Q: The target is an AraC effector-binding domain-containing protein from Rothia, possibly just one domain of it.

Target sequence: MGQNKPYETALIEYGAFMVAGVTAPATETSDFGSWWERLYENLDEPGLAAVEKLQRVGVMMPDADDSGFTYTAGFIVPGGVKDVAALGLTGVMVPGSMYATVLVEGPILSGVPPLHIRKGFDYLANDFIPSKGWQPTGVCLEVYGPGEVTAKDYRLYLWQAVTGQEP

Starting minibinder: SNNYEGMTKRERLKKMAEEGELDSVLFQQNLMVEDVIEEMKKKGVDASEFEKKYEEIEDEKISDEEFEKKLKELHNEAALELYKSYQ

This is the structural model for those sequences.
Amino acid sequence: MGQNKPYETALIEYGAFMVAGVTAPATETSDFGSWWERLYENLDEPGLAAVEKLQRVGVMMPDADDSGFTYTAGFIVPGGVKDVAALGLTGVMVPGSMYATVLVEGPILSGVPPLHIRKGFDYLANDFIPSKGWQPTGVCLEVYGPGEVTAKDYRLYLWQAVTGQEP
Amino acid sequence: SNNYEGMTKRERLKKMAEEGELDSVLFQQNLMVEDVIEEMKKKGVDASEFEKKYEEIEDEKISDEEFEKKLKELHNEAALELYKSYQ
Repeated sequence: MGQNKPYETALIEYGAFMVAGVTAPATETSDFGSWWERLYENLDEPGLAAVEKLQRVGVMMPDADDSGFTYTAGFIVPGGVKDVAALGLTGVMVPGSMYATVLVEGPILSGVPPLHIRKGFDYLANDFIPSKGWQPTGVCLEVYGPGEVTAKDYRLYLWQAVTGQEP
Repeated sequence: SNNYEGMTKRERLKKMAEEGELDSVLFQQNLMVEDVIEEMKKKGVDASEFEKKYEEIEDEKISDEEFEKKLKELHNEAALELYKSYQ
């Protein structure tokens, strides 16, 4: 069911971007599906049309005091604060960074992350990133591709922000 | 989705197999529950409560909506317990 192959990984650079979405404090055991439910509940028909072709992302941002993090379910908005205001959502700025990435495959059938997603993040944190000597910053993304998230072979990219030099 | 109203889990899985619907959302939800339970066992996490709940669904005659809800809830409860064991 999806992860018999070697992980497809990369290191990429991505500039700062604005996310329009729903943001709240979270833990590793949160039901993140509830964020997505609230996001779509806040969108009327014009709002749904406006976001139809935008990049969907889930964003984990560490709190300033390292006591926890926030999760944002939302869309990357090219118009920045203007698009946030027009949608009536919360704006979150994500700083530019290098990201260690991994592709995972499988259906997303509930709000709690399925095992294949959790294994993907674990692989990045415990294997890929350490093997390169990079330092994670705490920022993580779920980058949603096209298609139905419930599809058996749905493709999702996971990103972890990193700094440092490969030895 | 309405094809399985009032069936047990056993009857649903049998009918899905007969119809070639092994890629369907309902069938995949069952696989995801089983996968989490199997992973709990591999990691040494006590899966007995979740196995019992999964077995109890086997003979319940319930609507498609209730079946889907029970599987999602069971998956979420088991996965959260498993993930706590990671840290």

All structures and outcomes here are computed, not measured by experiment.

The binder's Tyr83, in helix 4, hydrogen-bonds to the backbone of target Pro113 and rests against Arg118. How does Tyr83Met affect the favourability of binding?

A: Predicted favourability falls sharply, so the starting design remains the template for the next swap. No reliable binding pose emerges, plausibly because methionine lacks both the hydroxyl and the flat ring.

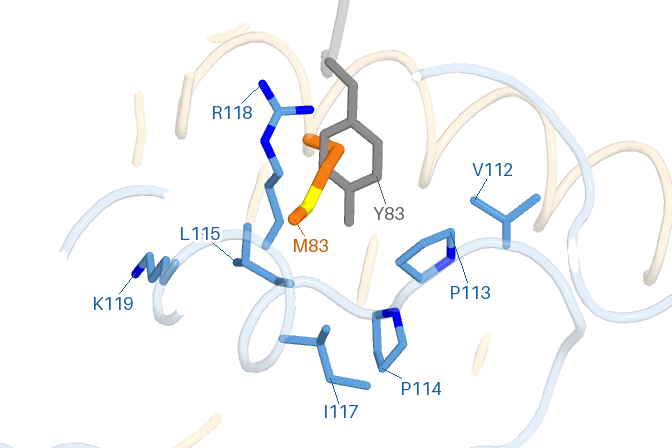
Tyr83Met overlaid on the template's pose near target Pro113 and Arg118, with the old side chain gray, the new one orange and target residues blue. The close-ups each come from a single predicted structure, whose polar contacts are dashed; a bond that most other predictions lack is treated as absent in the text.

Q: Also in helix 4, His75 grazes target Val112, Pro113 and Pro114, while Leu80 lies against Thr29 and Val112. Does His75Tyr with Leu80Lys compromise recognition?

A: No, predicted recognition improves greatly, and this variant becomes the template. Tyr75 meets target Ser110 and Pro114 and hydrogen-bonds to the backbone of Pro113 and Leu115, while Lys80 keeps leucine's partners. Tyrosine's longer reach probably helps, though the two swaps cannot be separated.

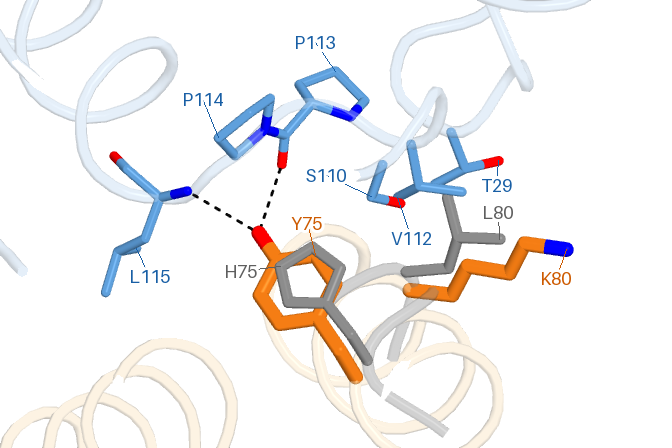
His75Tyr and Leu80Lys beside target Thr29, Ser110 and Val112 through Leu115.

Q: Gln28, in helix 2, contacts target Pro107 and Lys152. What does Gln28Tyr do to affinity?

A: Modelled affinity decreases, so Gln28 stays. Tyrosine touches the same residues, but binder Tyr86 loses contact with target Asp122, suggesting that the bulkier ring shifts the fit.

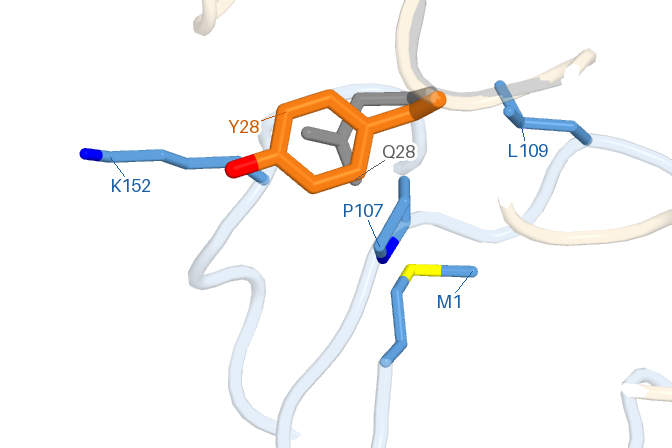
Gln28Tyr near target Pro107, Leu109 and Lys152.

Q: Leu82, in helix 4, only brushes target Leu115. Which way does Leu82Lys shift affinity?

A: Steeply downward in the prediction, with no dependable pose, so the swap is dropped. A charge may be unwelcome beside the target's leucine, or may disturb the binder's own packing.

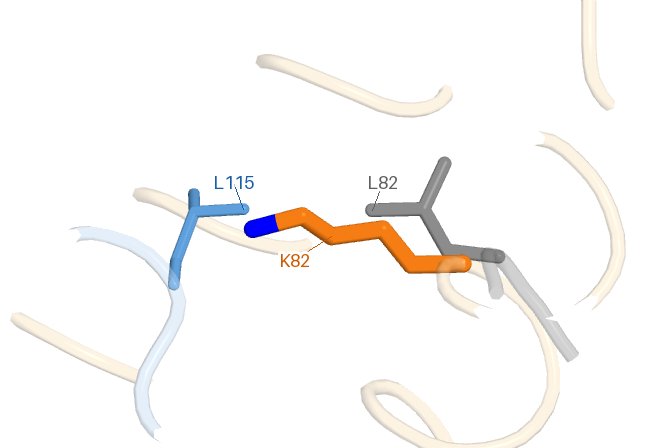
Leu82Lys overlaid on the template's pose beside target Leu115.

Q: Asp35, in helix 2, also lightly touches target Leu115. Is binding preserved with Asp35Asn?

A: No, predicted binding is greatly reduced, and Asp35 stays. The variant finds no convincing placement. The negative charge may matter, but this faint contact does not explain the loss.

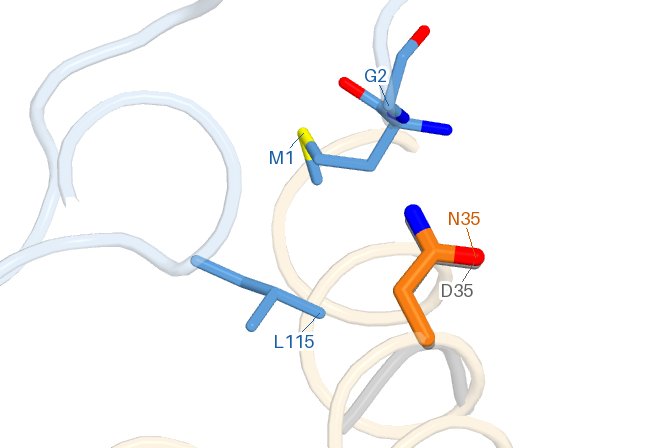
Asp35Asn overlaid on the template's pose near target Met1, Gly2 and Leu115.

Q: Val25, in helix 2, skims target Leu109 and Thr150. How does Val25Phe bind compared with the template?

A: It is predicted to bind more weakly and is set aside. Phenylalanine presses against both residues, so more contact is not necessarily better; the ring may be too large here.

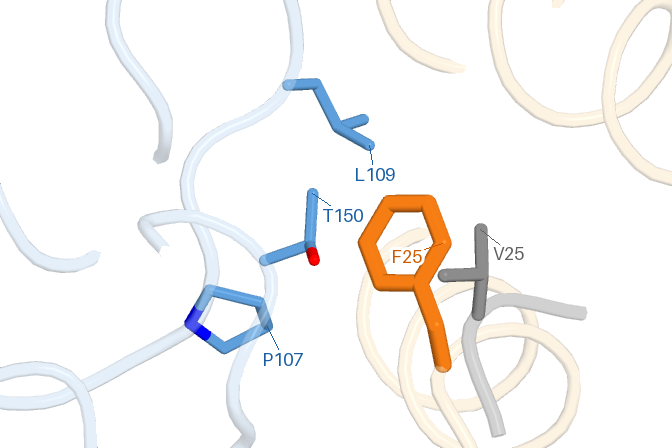
Val25Phe near target Pro107, Leu109 and Thr150.

Q: Gln29, in helix 2, leans on target Leu109. How does Gln29Val affect the favourability of binding?

A: Computed favourability goes up, making this the template. Val29 still meets Leu109, although binder Met32 loses contact with target Pro114. A compact nonpolar side chain probably suits the leucine better than an amide does.

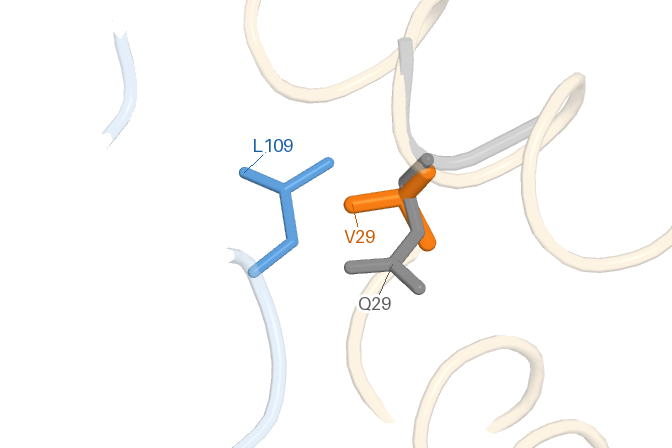
Gln29Val beside target Leu109.

Q: Val25 now grazes only target Leu109, and Lys80 sits against Thr29 and Val112. Does Val25Glu with Lys80Leu compromise recognition?

A: Yes, predicted recognition suffers badly, and neither swap is kept. No trustworthy pose forms. Since the starting design docks with Leu80, a charge beside the target's nonpolar Leu109 is a plausible cause, but either swap could contribute.

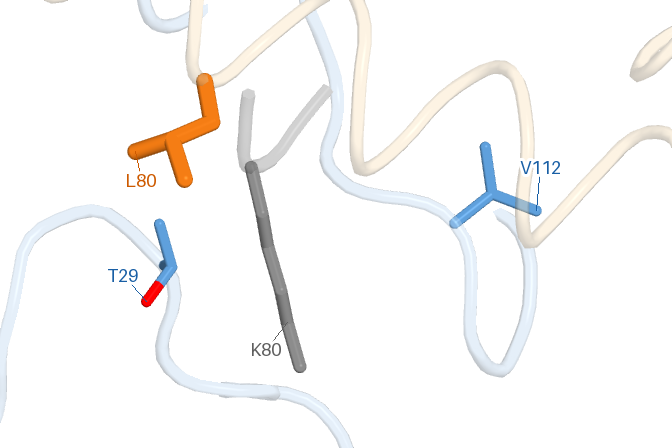
Lys80Leu near target Thr29 and Val112.

Q: Gly20, in a binder loop, has no lasting target contact, and Lys84, in helix 4, just reaches target Thr29. What do Gly20Leu and Lys84Glu do to affinity?

A: They have no discernible effect on predicted affinity, so the template stands. Leu20 makes no regular contact and Glu84 still only grazes Thr29, which may explain the tolerance, even though binder Asp23 loses a salt bridge to target Lys152.

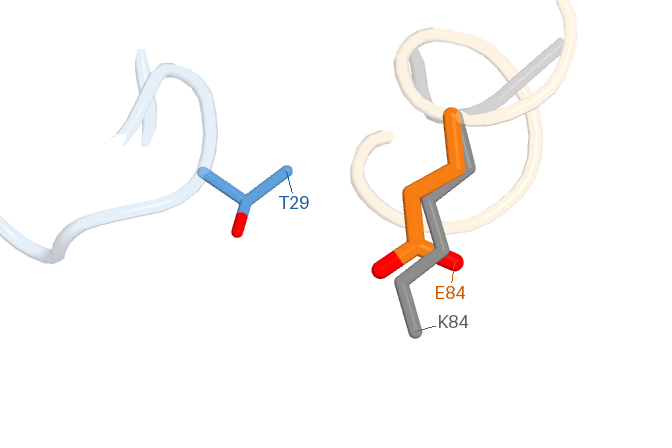
Lys84Glu beside target Thr29.

Q: Phe50, in helix 3, is off the interface, while Asn76, in helix 4, hydrogen-bonds to target Ser110 and contacts Val112. Which way do Phe50Tyr and Asn76Asp shift affinity?

A: Neither way; expected affinity is about the same, and the template is unchanged. Tyr50 remains off the interface. Asp76, shaped much like asparagine, keeps both contacts, apparently tolerating the like charge of nearby target Asp31.

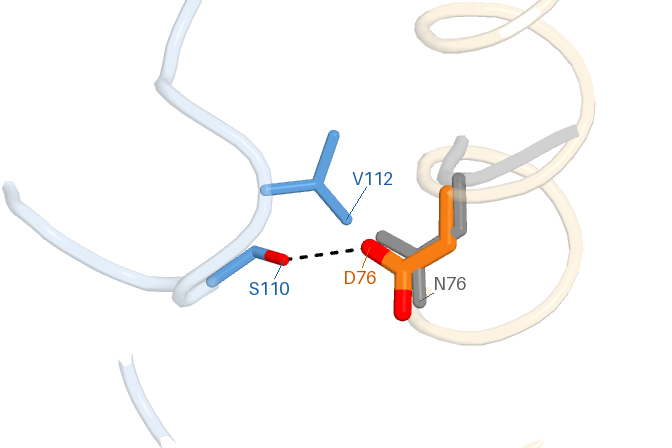
Asn76Asp near target Ser110 and Val112.

Q: Ile57, in helix 3, has no regular target partner, while Tyr75 touches target Ser110 and bonds to the backbone of Pro113 and Leu115. Is binding preserved with Ile57Leu and Tyr75His?

A: No, modelled binding is reduced, and both are dropped. Leu57 gains no partner, and His75 only skims target Ser110 and Val112 through Pro114, although binder Met32 picks up Ser110. The lost backbone hydrogen bonds are the likeliest cause, but an effect of Leu57 cannot be excluded.

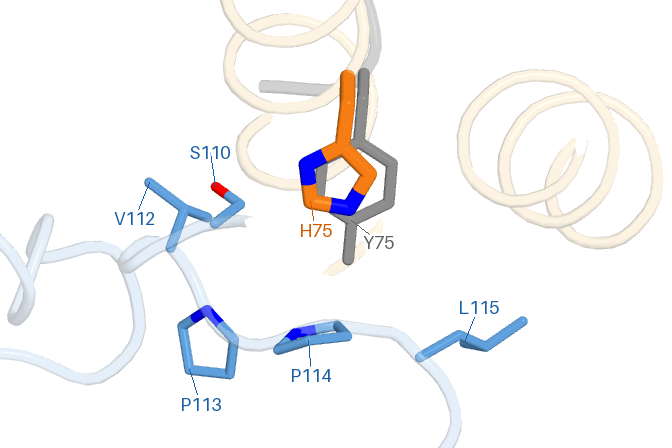
Tyr75His beside target Ser110 and Val112 through Leu115.

Q: Glu81, in helix 4, makes no consistent target contact. How does Glu81Lys bind compared with the template?

A: It is predicted to bind more tightly and becomes the template. Lys81 has no consistent contact either, but binder Lys84 now settles against target Thr29. The benefit may be indirect, through altered charge along the helix.

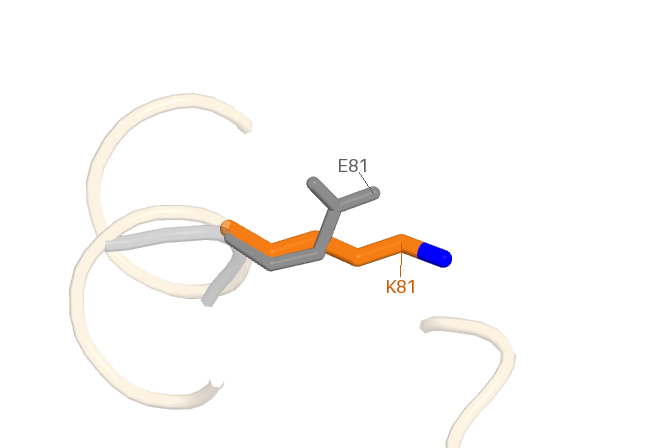
Glu81Lys, with no target residue near enough to draw.

Q: Tyr54, in helix 3, lies outside the interface. How does Tyr54Leu affect the favourability of binding?

A: Computed favourability is essentially unaffected, and Tyr54 stays. Leucine also lies outside the interface, which is probably why.

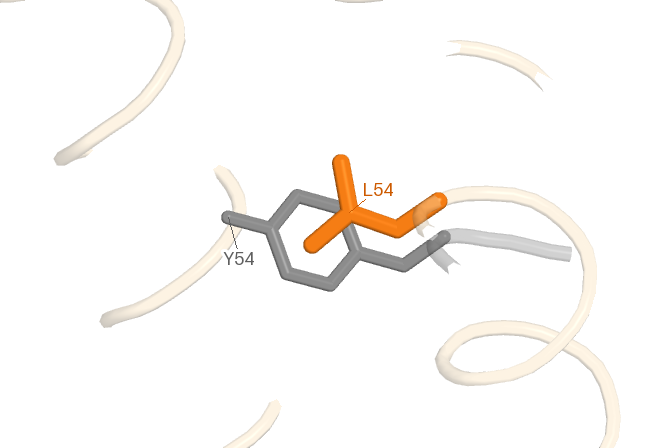
Tyr54Leu, with no target residue in drawing range.

Q: Neither Leu22, in a binder loop, nor Lys42, in helix 2, holds a target contact. Do Leu22Glu and Lys42Glu compromise recognition?

A: No, predicted recognition is about the same, and the template stands. Neither glutamate engages the target, so the charges presumably matter little there.

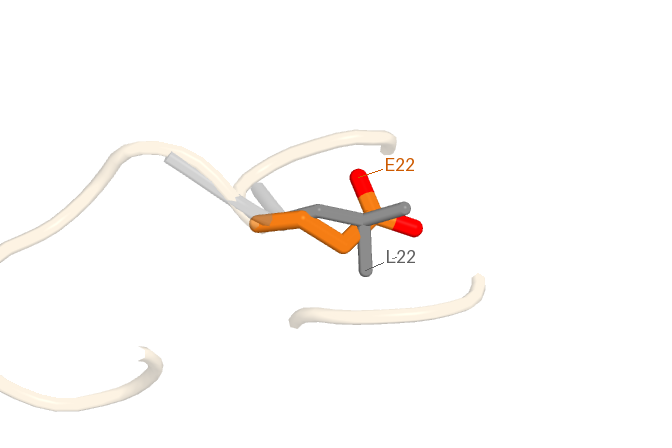
Leu22Glu, with no target residue close enough to show.

Q: Met32, in helix 2, rests on target Leu109, and Lys84 on target Thr29. What do Met32Gly and Lys84Glu do to affinity?

A: Predicted affinity decreases sharply, so neither is kept. Gly32 loses hold of the target, and Glu84 only brushes Thr29. Binder Tyr75 loses its bond to target Pro113, although binder Tyr83 gains contact with Val112 and a bond to Leu115's backbone. Glycine, which removes packing and can loosen a helix, is the likelier cause. Lys84Glu is tolerated alongside Gly20Leu, though in a template where Lys84 hardly reaches Thr29.

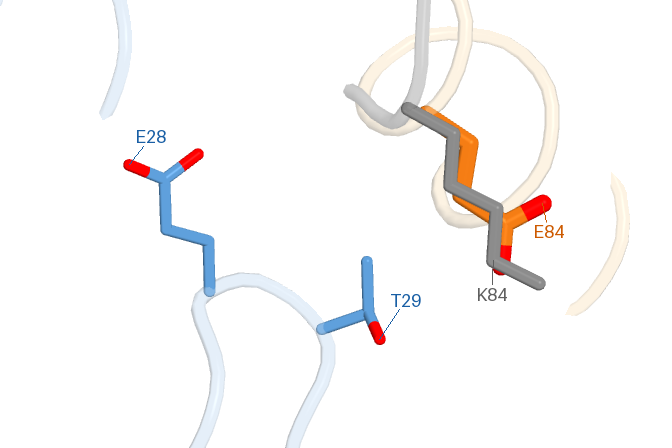
Lys84Glu near target Glu28 and Thr29.

Q: Which variant ranks best overall?

A: The one carrying Gln29Val, His75Tyr, Leu80Lys and Glu81Lys, which has a confidently modelled interface and is predicted to bind far better than the start.

Its sequence: SNNYEGMTKRERLKKMAEEGELDSVLFQVNLMVEDVIEEMKKKGVDASEFEKKYEEIEDEKISDEEFEKKLKELYNEAAKKLYKSYQ

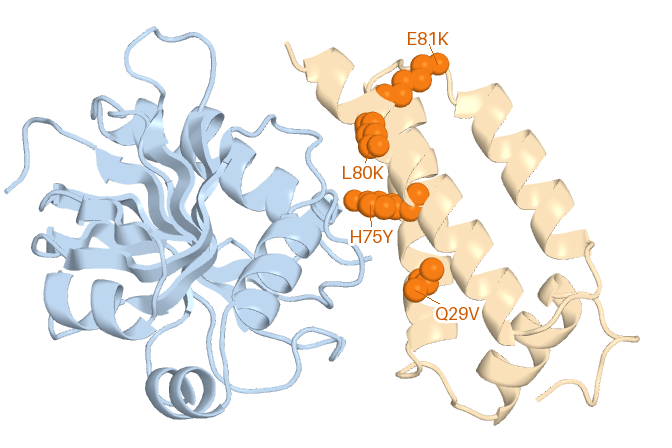
The final complex, with the target pale blue, the binder pale orange and side chains that differ from the start as orange spheres.

Q: What does this target want from a binder?

A: The predictions favour tyrosines at binder positions 75 and 83, hydrogen-bonding to the target backbone around Pro113, and nonpolar Val29 and Met32 against target Leu109. Around these, binder Asp23 and Glu39 form salt bridges with target Lys152 and Lys119, and Asn76 bonds to target Ser110, as aspartate also can. Binder Lys80 and Lys84 lie against target Thr29, and Tyr86 against target Arg118. At binder position 81, lysine is favoured over glutamate.

The predictions disfavour bulky rings at binder positions 25 and 28, methionine at 83, lysine at 82 and asparagine at 35. Paired swaps also caution against glutamate at 25, glycine at 32 and histidine at 75.